The target is the HTH-type transcriptional regulator RutR from Corynebacterium.

Target sequence: MRPNKKEQILRTAVQMIGAHGLEALTFESLAEASGFSKSGLIYHFPSRHELLLSIHRHLAQEWEEDLISFAGGPAAEMNQATRLRASVLSMSQTATRADLLVALDAPSHPDFRAVWATVNQRWMPSPMQINDDPTRRAAYLVQLMADGLWVHDHIHEDPLTPEQRGALAEAILAMIPEG

Starting minibinder: HLSEAEKSEMYRQIRQMVRRVLEMSDEEAKAEVYSLLRQMATAIYLGDGERYDELKARAQAIIDQGARDDAAARQ

All structures and binding changes here are computational predictions, not experimental observations.

The first candidate is V to T at position 18, in the binder's first helix, where valine rests against target E65 and I68. With this mutation, predicted binding is greatly reduced, and no reliable pose emerges. Threonine is about the same size but swaps a methyl for a hydroxyl, so the spot beside target I68 probably needs a nonpolar group.

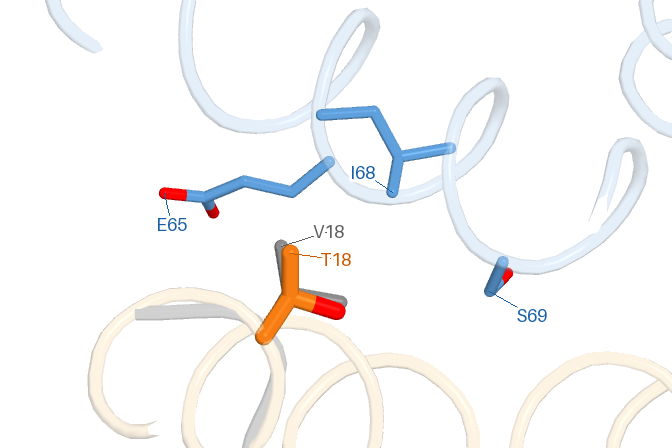
V to T at position 18, overlaid on the earlier pose, with the old side chain gray, the new one orange and target E65, I68 and S69 blue. The close-ups each come from a single predicted structure, whose polar contacts are dashed; the text goes by what most predictions agree on, which may be fewer bonds.

Next come R to K at position 19 and Y to R at position 45. Binder R19 forms salt bridges with target E7 and E65, while Y45, in the binder's second helix, touches target L89 and A169 and hydrogen-bonds to E170. The pair is predicted to hinder binding severely, leaving the binder's placement uncertain. Lysine's shorter reach could be responsible, as could a charge beside target L89.

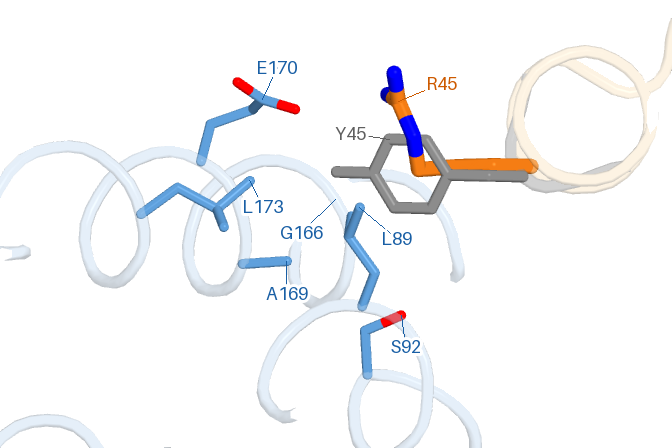
Y to R at position 45, overlaid on the earlier pose near target L89, A169 and E170.

Another candidate combines R to I at position 15 with R to Y at position 38. Binder R15 pairs with target E62 and D66, and binder R38 contacts target G72 and makes a backbone hydrogen bond to S69. Computed binding drops sharply, with no dependable pose. Losing salt bridges to an acidic patch is a plausible cost, though neither mutation is isolated.

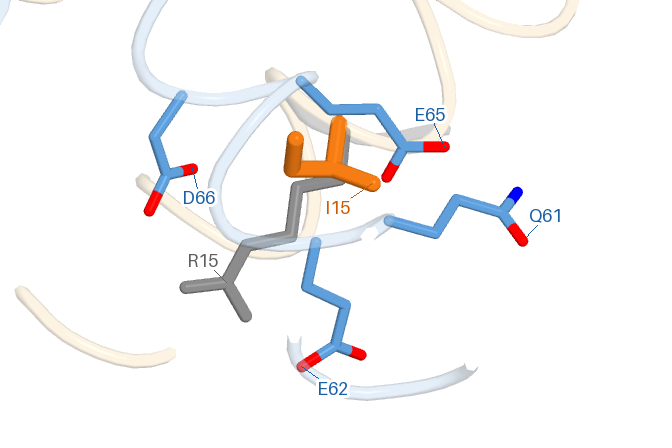
R to I at position 15, overlaid on the earlier pose near target E62, E65 and D66.

Now take I to H at position 14 with R to L at position 19. Binder I14 only grazes target S69, whereas R19 bridges target E7 and E65. The modelled interface is far less stable, and no pose can be trusted. Leucine cannot replace those salt bridges, but the histidine may also contribute.

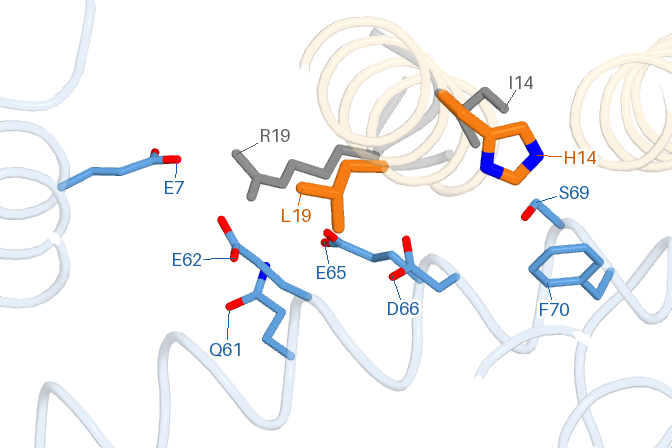
R to L at position 19 and I to H at position 14, overlaid on the earlier pose near target E7, E65 and S69.

Y to H at position 11 changes a first-helix residue that lies against target F70 and Q93 and hydrogen-bonds to the latter. The target is predicted to be engaged better than by the starting binder, so this becomes the working design. H11 keeps the F70 contact and the hydrogen bond but no longer packs against Q93, and binder R15 gains packing with target D66. The smaller ring may let the helix settle more comfortably.

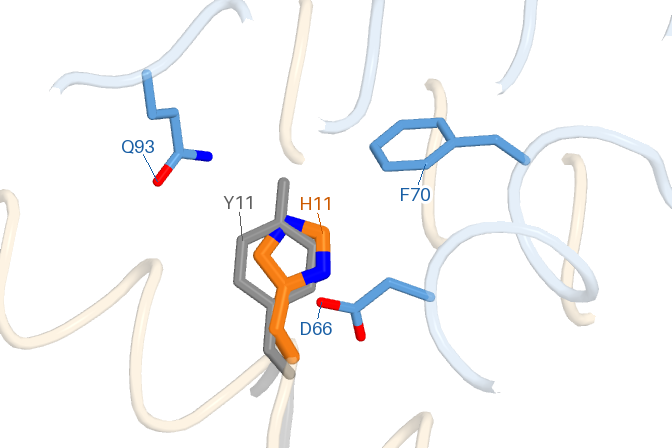
Y to H at position 11, with target D66, F70 and Q93.

E to Q at position 23 removes a first-helix charge that has no lasting target contact. Predicted binding is much weaker than for the working design. No convincing pose results, and the contacts do not explain the loss.

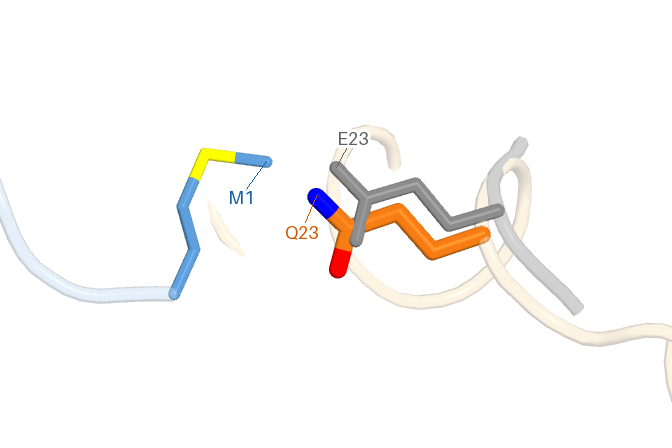
E to Q at position 23, overlaid on the earlier pose near target M1.

In the second helix, Y to R at position 34 comes with I to V at position 44. Binder Y34 covers target I68 and the loop residues G72, G73 and P74, while binder I44 has no regular partner on the target. Binding is expected to be heavily reduced, and the pose is unresolved. A flexible, charged chain may be a poor substitute for a flat ring against this loop, although an effect of the valine cannot be excluded.

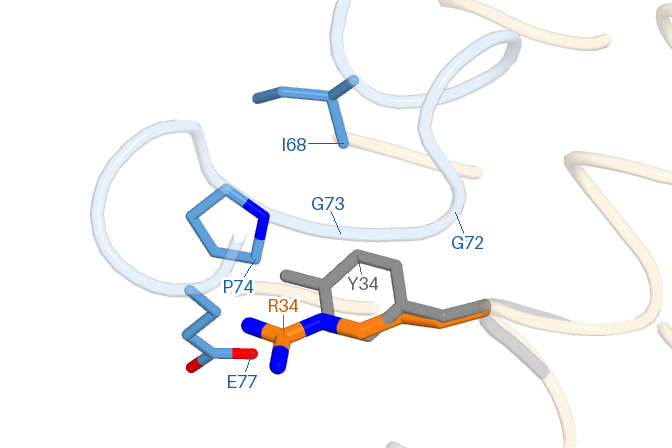
Y to R at position 34, overlaid on the earlier pose near target I68, G72, G73 and P74.

R to E at position 19 reverses the charge that pairs with target E7 and E65. In the model, this hinders binding badly and leaves no credible pose. Repulsion between carboxylates is the likely cause. Every replacement tried here, even lysine, accompanies a large loss, which suggests a preference for arginine, though only this one is tested alone.

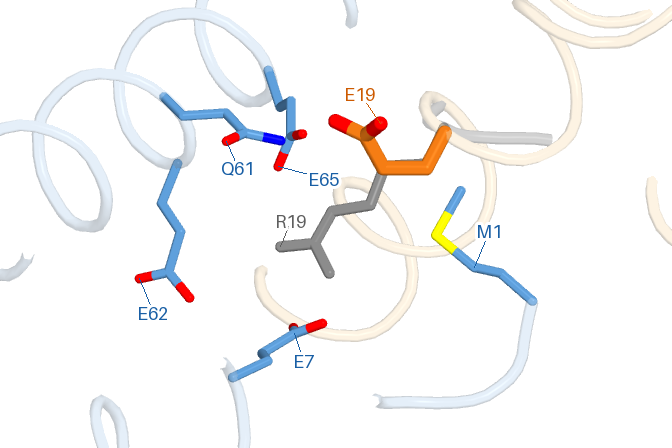
R to E at position 19, overlaid on the earlier pose near target E7 and E65.

One residue along, R to M at position 20 replaces an arginine with no persistent target contact. Predicted binding stays about level, and the working design keeps R20. Methionine finds no steady partner either, which probably explains the tolerance.

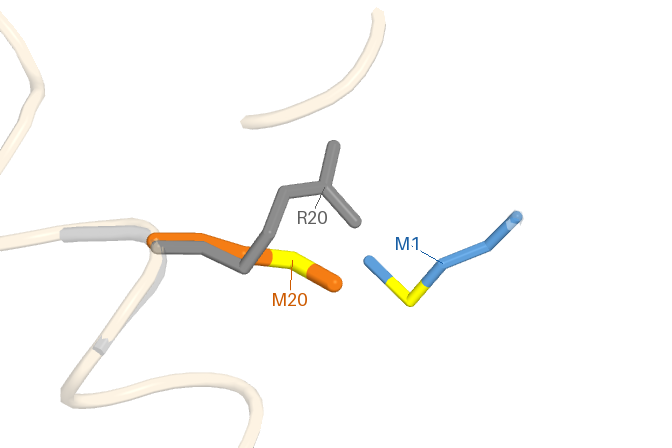
R to M at position 20, with target M1.

The next candidate has K to D at position 7 and Y to S at position 34. Binder K7 brushes target Q93, and binder Y34 lies over target I68 and the G72 to P74 loop. The computed interface is much less stable, with no well-defined pose. Serine cannot cover the surface that a ring does, which seems the likelier cause, but the charge reversal may add to it.

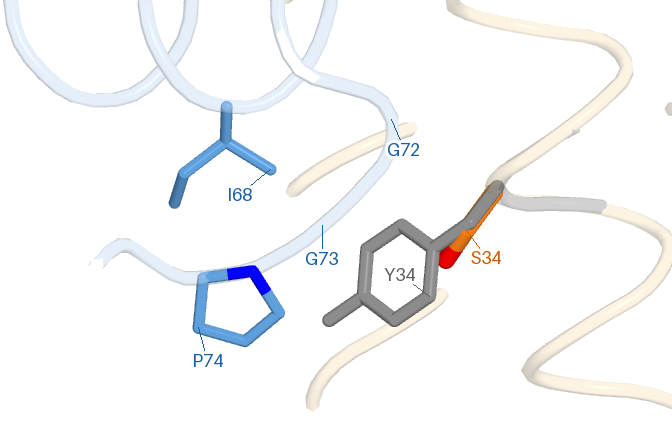
Y to S at position 34, overlaid on the earlier pose near target I68, G72, G73 and P74.

R to M at position 38 alters a residue that now leans on target A71 and G72. The target is predicted to be engaged worse than by the working design. M38 retains only G72, while binder A41 loses target S69 and binder Y45 loses target L89. Arginine may therefore help seat the second helix.

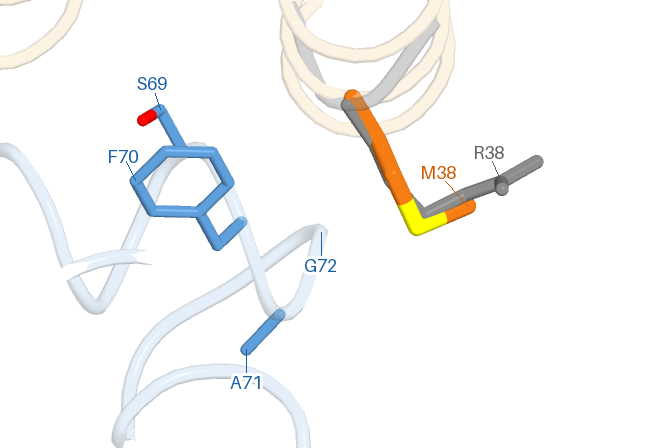
R to M at position 38, with target S69, A71 and G72.

R to Q at position 20 is paired with Y to F at position 45. Binder R20 has no steady target partner, while Y45 packs against target L89, A169 and E170, hydrogen-bonding to the last. Modelled binding is weaker than for the working design. F45 keeps L89 and A169 but loses E170, binder Q20 skims target M1, and binder H11 regains packing with target Q93. An aromatic ring here may need its hydroxyl as an anchor, though the glutamine's share is unknown.

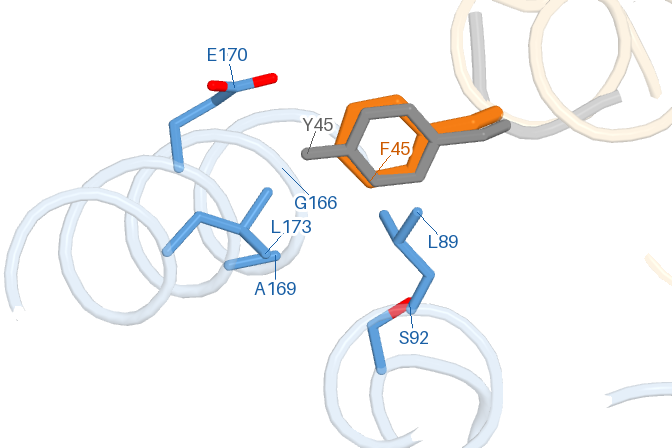
Y to F at position 45, with target L89, A169 and E170.

L to Q at position 37 replaces a second-helix leucine in marginal contact with target S69. Predicted binding is greatly reduced. The binder shifts, Q37 holds no stable contact, and binder R38, A41 and Y45 lose target G72, S69 and L89, respectively. The leucine perhaps supports the hydrophobic packing that positions this helix.

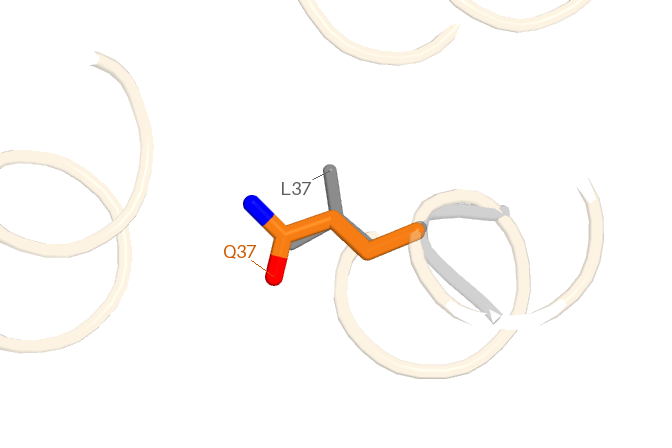
L to Q at position 37, with the old binder overlaid on the new pose and no target residue near enough to draw.

Y to F at position 34 removes just the hydroxyl from the ring lying on target I68 and the G72 to P74 loop. This is predicted to hinder binding severely. F34 sits against target F70 and Q93 instead, and binder R15 loses its packing with target D66. A ring alone is apparently insufficient, though no tyrosine hydrogen bond is seen that would explain why.

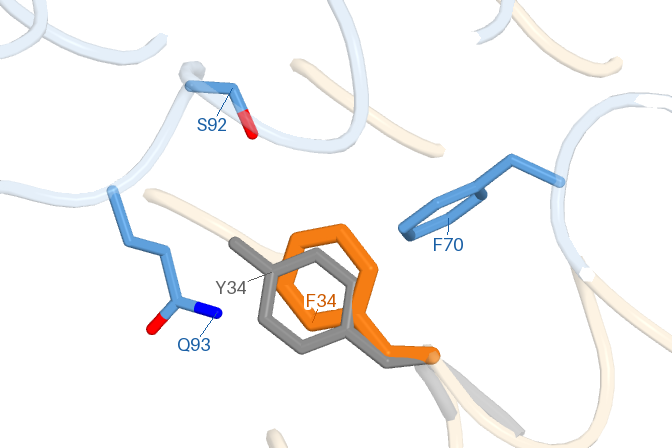
Y to F at position 34, with the old binder overlaid on the new pose near target F70, S92 and Q93.

Y to I at position 45 replaces the ring that contacts target L89, A169 and E170. Computed binding rises, and the mutation joins the working design. I45 packs against target F70 and Q93, and binder H11 also gains packing with Q93. The hydrogen bond to target E170 thus looks dispensable when a compact, branched side chain finds another patch, which phenylalanine does not do.

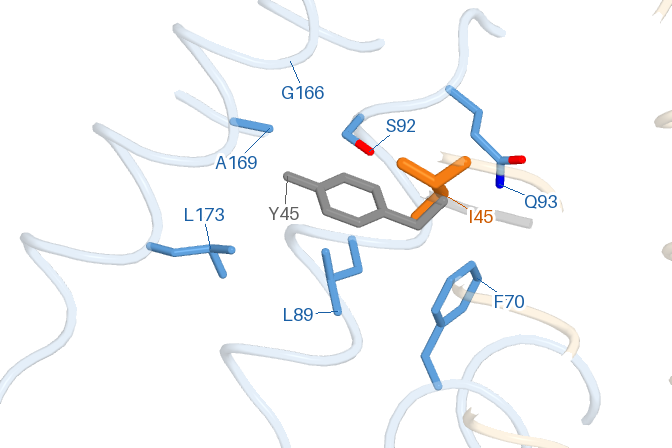
Y to I at position 45, with target F70, L89, Q93 and A169.

L to M at position 22 and T to E at position 42 change one residue in each helix, neither in steady contact with the target. The modelled interface is more stable, and both are carried forward. Binder M22 lightly touches target I68, and binder E42 forms a salt bridge with target R85. The new charge pair is an appealing explanation, but neither mutation is tested alone.

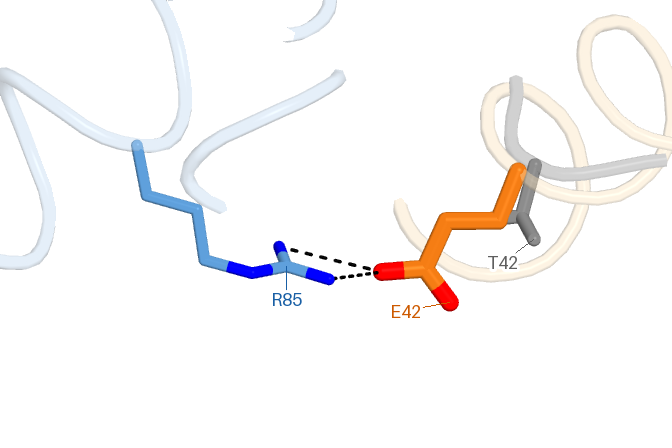
T to E at position 42, with target R85.

D to N at position 26, in a binder loop, comes with L to A at position 46, in the second helix. Neither original residue consistently touches the target. The target is predicted to be engaged better than by the working design, so both are kept. The new residues also lack steady target contacts, leaving the gain unexplained.

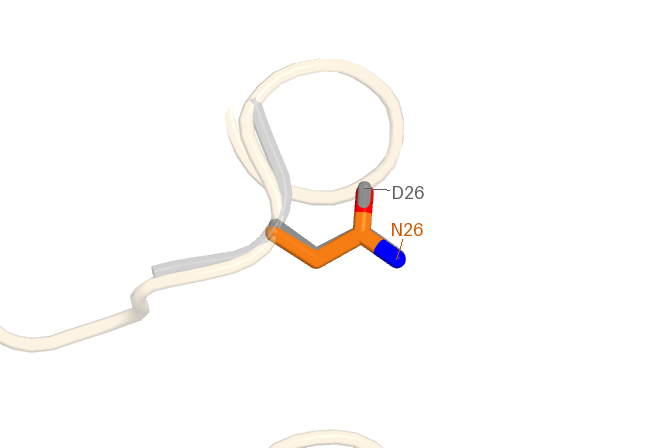
D to N at position 26, with no target residue near enough to draw.

That candidate is the best overall, with predicted binding far better than at the start. It carries H11, M22, N26, E42, I45 and A46.

Final sequence: HLSEAEKSEMHRQIRQMVRRVMEMSNEEAKAEVYSLLRQMAEAIIAGDGERYDELKARAQAIIDQGARDDAAARQ

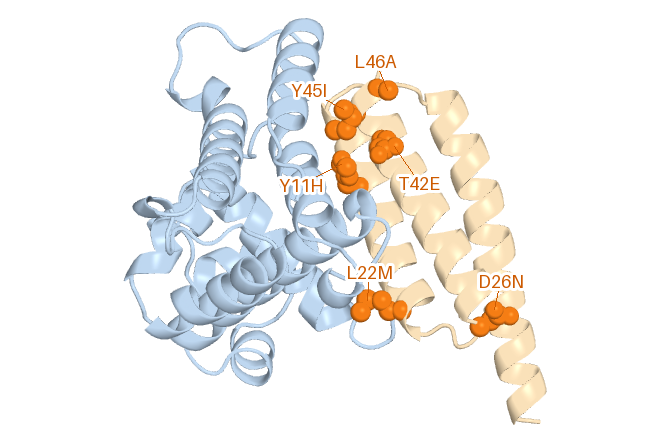
The final complex, with the target pale blue, the binder pale orange and side chains that differ from the start as orange spheres.

For this target, the predictions favor a first helix with arginines at binder positions 15 and 19, facing the acidic target residues E7, E62, E65 and D66. They also favor a nonpolar valine at 18 against target I68, and histidine at 11 against target F70 and Q93. On the second helix, they favor tyrosine specifically at 34 over the target's G72 to P74 loop, arginine at 38 beside it, and isoleucine at 45, which joins binder A41 on target F70. Glutamate at 42 opposite target R85 looks useful, with less direct support.

The changes to avoid, by the same predictions, are a polar group at 18 or 37, an acid at 19, methionine at 38, and even a conservative replacement of binder Y34. Residues with little or no target contact also deserve care: binder R20 tolerates methionine, but glutamine in place of binder E23 or L37 brings a large predicted loss.